Client: The target is large ribosomal subunit protein uL23 from Aquifex pyrophilus: MSQRKPWEILIRPIITEKSNRLMEDYNKYTFEVALDASKPEIKEAVEKLFNVKVKKVNTMIVKPKKKRVWERFRQYGTTKKWKKAIVTLEKGINRHPWVCSEVRCRDGC

The starting nanobody is: EVQLVESGGGLVQPGRSLTLSCAASGSTSSNYVDGWYRQAPGKQRELVAAIHRDMAIYADSVKGRFTISRDNAKNSIYLQMNSLRPEDTALYYCARRDLDEGGKAYWGQGTQVTVSS

Folding the sequences together gives this model.
């Protein structure tokens, strides 16, 4: 079982009109993730990083497009594929407060 | 030692916007999750939004209306609050969780946001 750090698995957000609608309407967050990350690893990373519960993880491999347009796309020889993850969070459990560790947390932590 | 100071709270009418700011100082690492929490009278403190690097999540009640952001050059965390409602009235807290120190959390003292006509 991989014990990679959450920030090594989650790379960056994917922010588009579609991904914003998914977040607003369906509680689904879209990320680029490590290419070799498994669904369980992605679930654990999100849960640990944000202290939330994950309902579902969908992944897909996104390949660079390569068409007969080498004058417009020729430079993209960095043909790096990447993995996209759509993470569905559970409702009502995104409210876990963080624990105060520097001082005694008796008031409003 | 990490210190967080919130500002930008105040009294606003429903439907208006407000931007909260949180100035962070004293951080010894760069690997942290920052967040905004709020507590209304008689209620438990609840998460509003959290951000790590560029990845953000939001409470269901604020999605599409609030946006968390961070300016690393100014070491500041922001909460843009649009389409405010009376239900958003609360004391808003900024928090920072240092992931390199076992998830040690630091809290500000809060800034009051009151939404009423």
């Amino acid at each position: 079982m991989s014990q990679r750090k959450p920030w090594e698995i989650l790379i960056r957000p994917i922010i588009t009109e579609k991904s914003n609608r998914l977040m607003e309407d369906y509680n689904k967050y879209t990320f680029e993730v490590a290419l070799d990350a498994s669904k369980p690893e992605i679930k654990e990373a999100v849960e640990k990083l944000f202290n939330v519960k994950v309902k579902k993880v969908n992944t897909m491999i996104v390949k660079p497009k390569k068409k007969r347009v080498w004058e417009r796309f020729r430079q993209y020889g960095t043909t790096k594929k990447w993995k996209k993850a759509i993470v569905t969070l559970e409702k009502g459990i995104n409210r876990h407060p963080w624990v105060c560790s520097e001082v005694r947390c008796r008031d409003g932590c | 030692e990490v210190q967080l100071v919130e500002s930008g709270g105040g009294l606003v009418q429903p439907g208006r916007s407000l931007t909260l700011s949180c100035a962070a100082s004293g951080s010894t690492s760069s690997n942290y999750v920052d967040g905004w929490y709020r507590q209304a009278p008689g209620k438990q403190r609840e998460l509003v939004a959290a951000i790590h690097r560029d990845m953000a999540i939001y409470a269901d009640s604020v999605k599409g209306r609030f946006t968390i952001s961070r300016d690393n050059a100014k070491n500041s965390i922001y909460l843009q609050m649009n389409s405010l409602r009376p239900e958003d009235t609360a004391l808003y807290y900024c928090a920072r969780r240092d992931l390199d120190e076992g998830g040690k959390a630091y809290w500000g003292q809060g800034t009051q946001v009151t939404v009423s006509s």

Consultant: All structures and binding effects here are computer predictions rather than measurements.

Client: Numbering sequentially along each chain, the first design is L99F in the binder's CDR3. The leucine rests against target W7. What happens?

Consultant: The modelled interaction gets far weaker, and the binder has no reliable placement. A rigid ring may fit poorly here, at least in this background. The starting sequence remains the current lead.

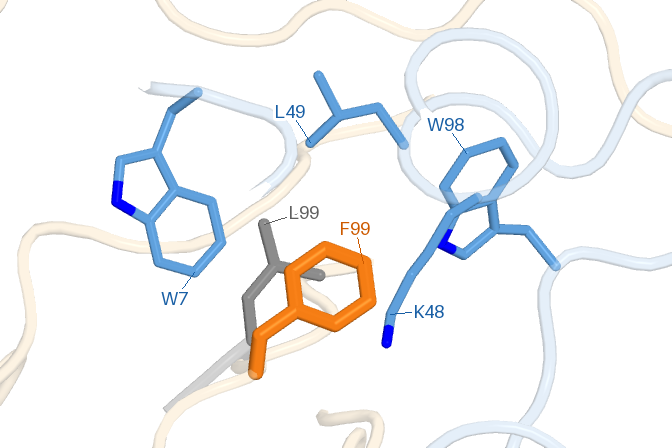
L99F with target W7, K48, L49 and W98, showing the old side chain in gray, the new in orange and target residues in blue. Dashes in these pictures mark polar contacts in a single prediction; only those that persist from model to model count as bonds in the text.

Client: What about H52V in CDR2? The histidine lies against target L49 and F50.

Consultant: That weakens the modelled interaction. Valine keeps both contacts, but the binder shifts and its R53 loses a hydrogen bond to the backbone of target I11. A short, branched side chain probably fills this space less well than a ring.

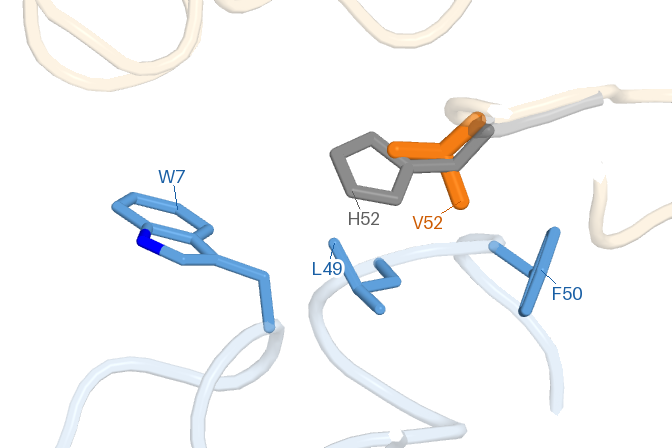
H52V with target W7, L49 and F50.

Client: And V33T/R97L? V33 in CDR1 touches target L49 and W98, and R97 in CDR3 also meets W98.

Consultant: The modelled interaction is probably weaker. The binder sits differently: T33 touches target W98 and hydrogen-bonds to the P97 backbone, while L97 meets target R95, V99 and C100. The pair doesn't reveal which mutation is responsible, and it is set aside.

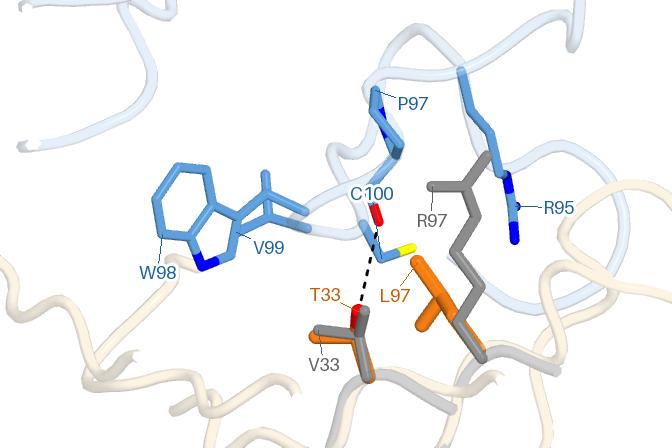
V33T/R97L with target R95, P97, W98, V99 and C100, the old binder overlaid on the new pose.

Client: M55 in CDR2 nestles among target L10, R12, P13 and F31. How does M55D fare?

Consultant: It gives a much weaker modelled interaction, with no dependable pose. Despite the nearby arginine, this patch is largely nonpolar, so a short, charged aspartate likely sacrifices packing and is costly to bury.

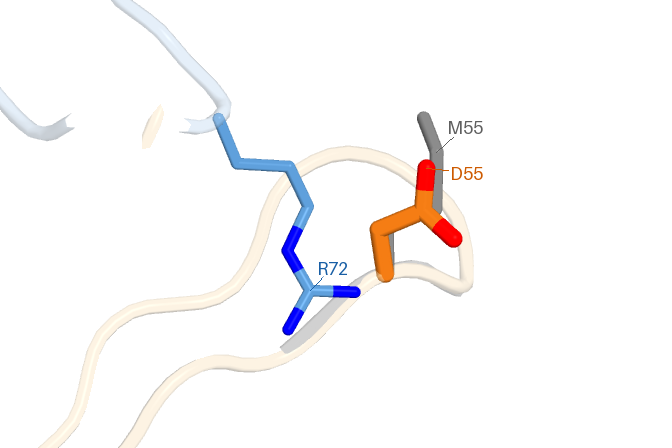
M55D with target R72, the old binder overlaid on the new pose.

Client: G35 in CDR1 only grazes target W98. What does G35W do?

Consultant: The modelled interaction weakens sharply, and no convincing complex emerges. Glycine may leave room for the target that a bulky indole takes away.

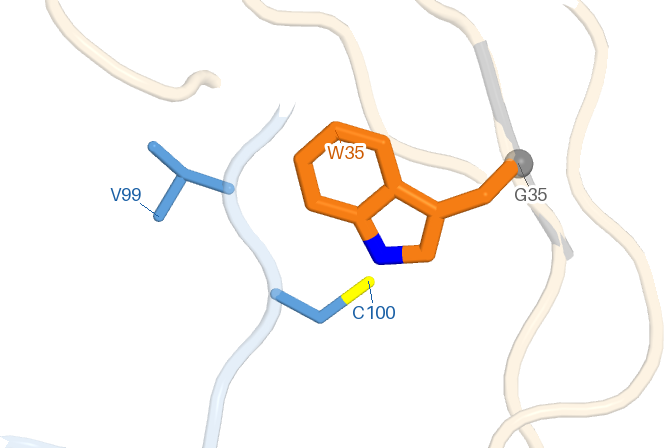
G35W with target V99 and C100, the old binder overlaid on the new pose.

Client: Suppose the CDR3 leucine on target W7 becomes tyrosine, L99Y?

Consultant: The modelled interaction is far weaker, and the placement is uncertain. Both aromatic replacements fare alike, suggesting that ring bulk matters more than the hydroxyl in this background.

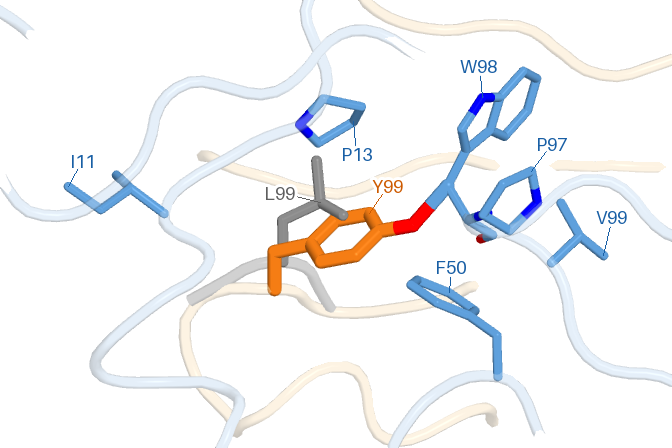
L99Y with target I11, P13, F50 and W98, the old binder overlaid on the new pose.

Client: N31 in CDR1 also touches target W7. What about N31M?

Consultant: The modelled interaction is essentially unchanged. Methionine still meets W7, and contacts appear elsewhere, including binder L47 against target P97, without a net benefit. The position seems to accept either polar or nonpolar character. The current lead keeps N31.

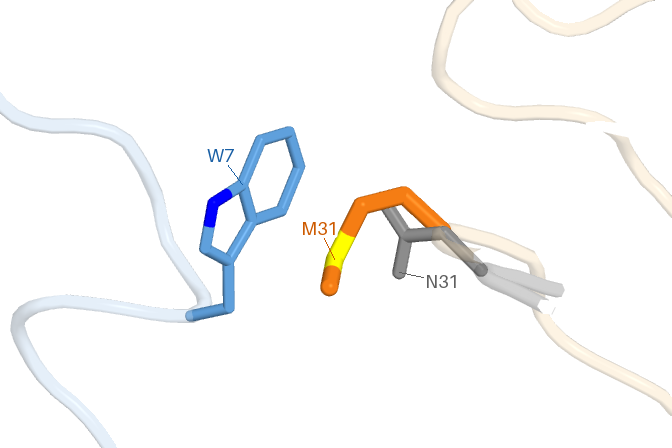
N31M with target W7.

Client: Next is H52F/A105V. H52 contacts target L49 and F50, while A105 in CDR3 just brushes target W98 and E102.

Consultant: The modelled interaction gets far stronger, and this becomes the current lead. F52 reaches target W7 as well as L49 and F50. Binder R53 also settles against W7, giving up its hydrogen bond to target I11, while V105 makes no consistent contact. A nonpolar ring bridging that hydrophobic cluster is a plausible explanation, but neither mutation is tested alone, so the credit belongs to the pair.

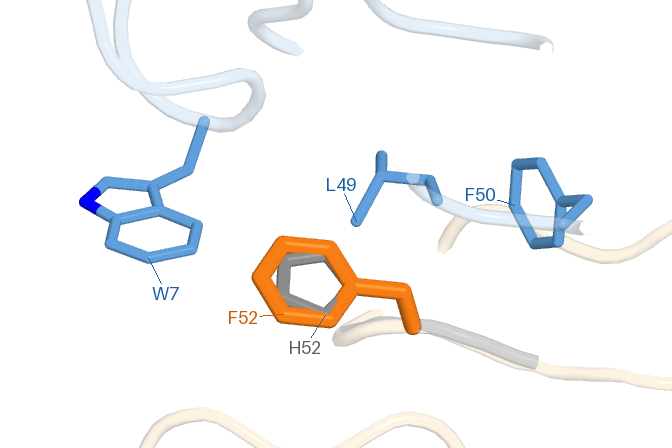
H52F with target W7, L49 and F50.

Client: E101 in CDR3 has no regular partner on the target. Does E101D matter?

Consultant: It leaves the modelled interaction about level. Aspartate finds no partner either, although binder D60 gains a hydrogen bond to the backbone of target G92. Shortening an unengaged side chain while keeping its charge presumably changes little. E101 stays.

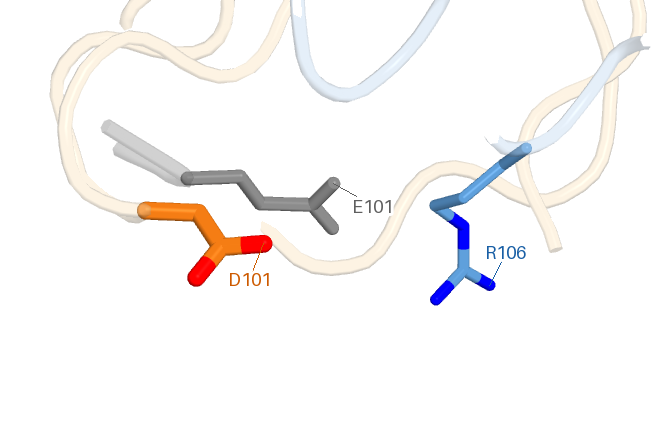
E101D with target R106.

Client: How about A56P in CDR2, where alanine lightly touches target Y29?

Consultant: The modelled interaction becomes much weaker. Proline meets target P13, but the binder shifts: its D54 loses target P13, its M55 loses R12, and its L99 loses W7. Proline's restricted backbone may distort a loop that positions several contact residues.

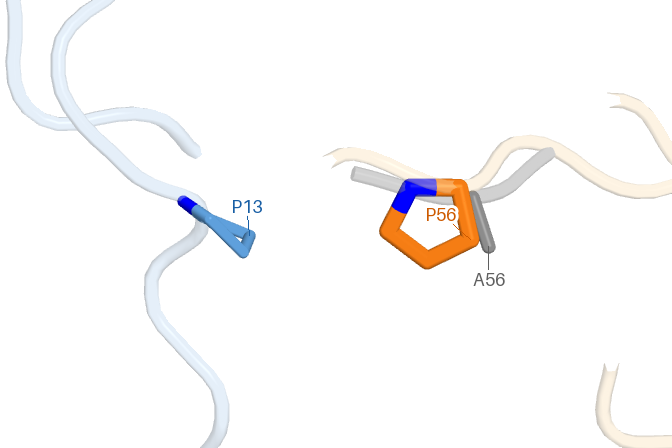
A56P with target P13.

Client: And G103D? That CDR3 glycine makes no lasting target contact.

Consultant: The modelled interaction gets slightly stronger, so D103 joins the current lead. It only skims target E102, another acidic residue, so the contacts don't explain the gain.

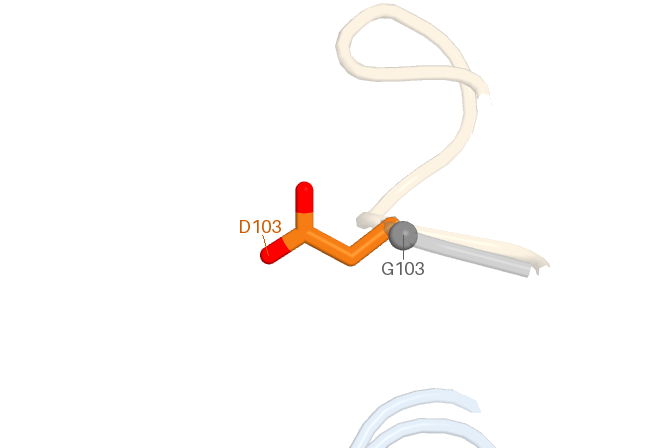
G103D, with no target residue near enough to draw.

Client: What does V33T do by itself? In the current lead, this CDR1 valine touches target L49.

Consultant: It strengthens the modelled interaction and is carried forward. Threonine packs against target L49 and F50 and hydrogen-bonds to the L49 backbone, while binder I57 picks up target L89. Being close to valine in size, it probably preserves the fit while adding a polar anchor. Its earlier appearance came with R97L and a different background, including H52, so that result did not reflect threonine alone.

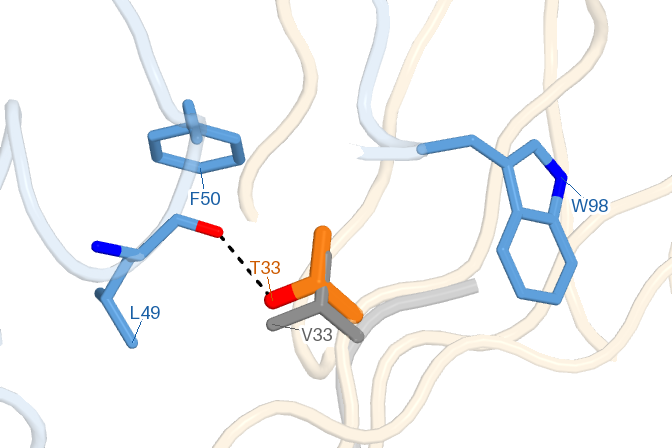
V33T with target L49, F50 and W98.

Client: Then R97P/L99F in CDR3? R97 now hydrogen-bonds to the backbone of target K48 and L49, and L99 still lies on target W7.

Consultant: Here the modelled interaction gets weaker. Binder P97 touches target W98, and F99 meets target W7, K48 and L49, but the arginine's hydrogen bonds are gone. Their loss or a stiffer loop may outweigh the extra packing, though phenylalanine could also contribute, given its earlier result. Neither is kept.

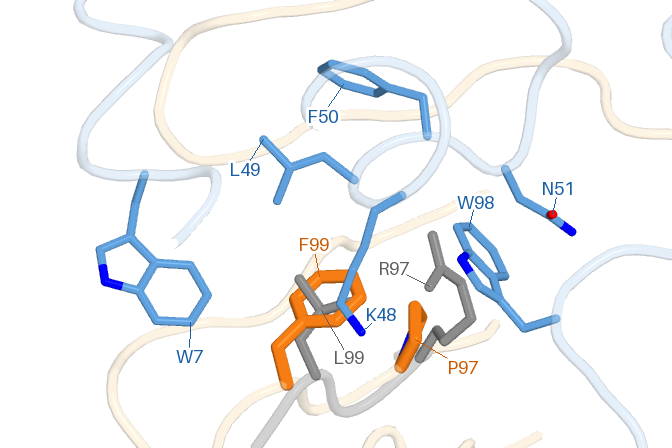
R97P/L99F with target W7, K48, L49 and W98.

Client: In CDR2, F52 spans target W7, L49 and F50, and R53 leans on W7. What comes of F52S/R53W?

Consultant: A far weaker modelled interaction, without a trustworthy pose. Small, polar serine likely leaves the hydrophobic cluster uncovered, and tryptophan next door may add crowding. Their effects can't be separated.

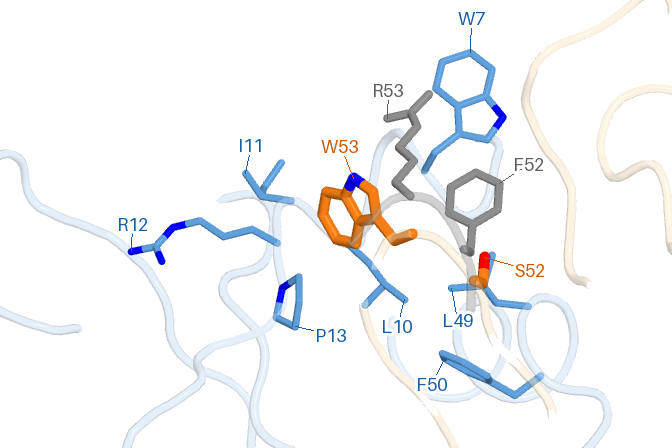
F52S/R53W with target W7, I11, L49 and F50.

Client: And F52M/R53E, starting from those same contacts?

Consultant: Again the modelled interaction weakens greatly, and the binder's position is unresolved. Methionine is hydrophobic but lacks a flat ring, while glutamate reverses the charge beside target W7. Either could be to blame.

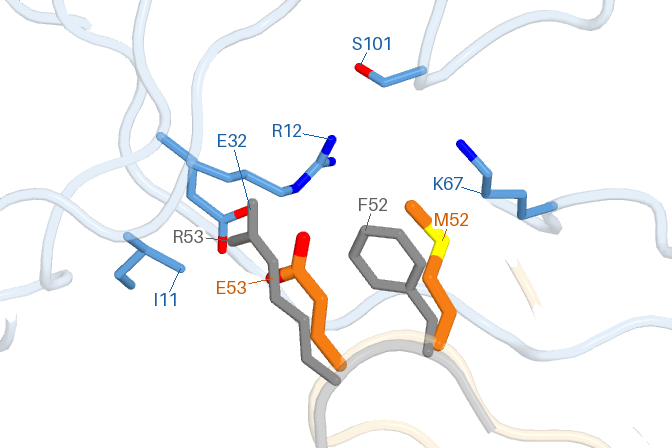
F52M/R53E with target I11, R12, E32, K67 and S101, the old binder overlaid on the new pose.

Client: What about A56L/I57K in CDR2? A56 grazes target Y29, and I57 sits among target Y29, F50 and L89.

Consultant: The modelled interaction comes out much weaker, with no well-defined arrangement. Lysine would bring a charge into a hydrophobic patch, and leucine may crowd the loop, though neither effect is isolated.

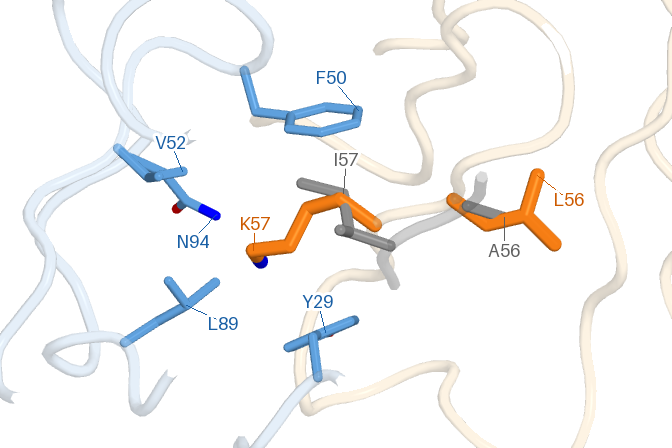
A56L/I57K with target Y29, F50, V52, L89 and N94.

Client: D100 in CDR3 has only marginal contact with target W7. How does D100F do?

Consultant: It makes the modelled interaction far weaker. Phenylalanine does pack against W7, but binder R53 loses that contact, and binder R97 loses its hydrogen bond to target L49. Despite new contacts elsewhere, the ring may disrupt a better arrangement around W7.

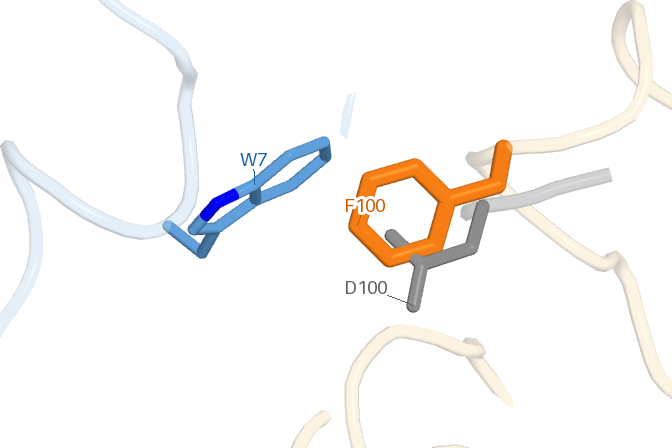
D100F with target W7.

Client: Which design ranks best overall?

Consultant: The one carrying V33T/H52F/G103D/A105V. Its modelled interaction is far stronger than the starting nanobody's, and its interface is confidently predicted. Its sequence is: EVQLVESGGGLVQPGRSLTLSCAASGSTSSNYTDGWYRQAPGKQRELVAAIFRDMAIYADSVKGRFTISRDNAKNSIYLQMNSLRPEDTALYYCARRDLDEGDKVYWGQGTQVTVSS

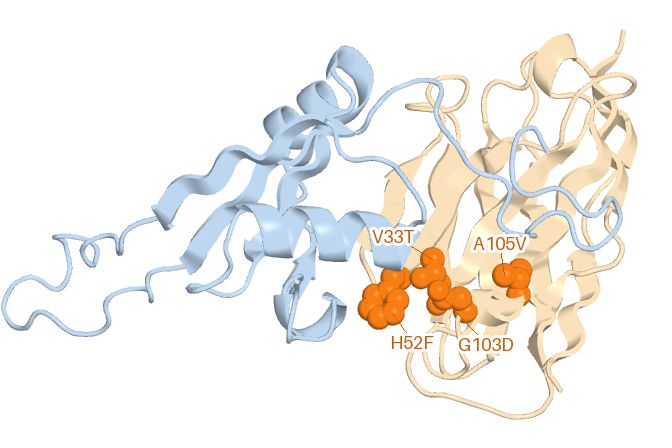
The whole final complex, with the target pale blue, the binder pale orange and side chains that differ from the start as orange spheres.

Client: So what does this target want from a binder?

Consultant: The predictions favor hydrophobic packing from CDR2: a phenyl ring at 52 across target W7, L49 and F50, methionine at 55 against target L10, R12, P13 and F31, and isoleucine at 57 against target Y29, F50 and L89. Binder Y58 extends this surface, touching target M23 and making a backbone hydrogen bond to Y29.

Around that core, they favor hydrogen bonds to the target backbone, from a compact threonine at 33 to L49 and from arginine at 97 to K48 and L49. Binder L99 and R53 both lie against target W7. Binder D103 helps slightly for unclear reasons, and V105 touches target W98 in the final complex, though its own contribution is unknown. Binder positions 31 and 101 tolerate the mutations tried.

On the binder, the predictions argue against aspartate at 55, valine at 52, proline at 56 and aromatic bulk at 35, 99 or 100. Paired mutations also counsel caution about replacing F52, R53, I57 or R97. Added contacts offer little when they come at the expense of the existing packing and hydrogen bonds.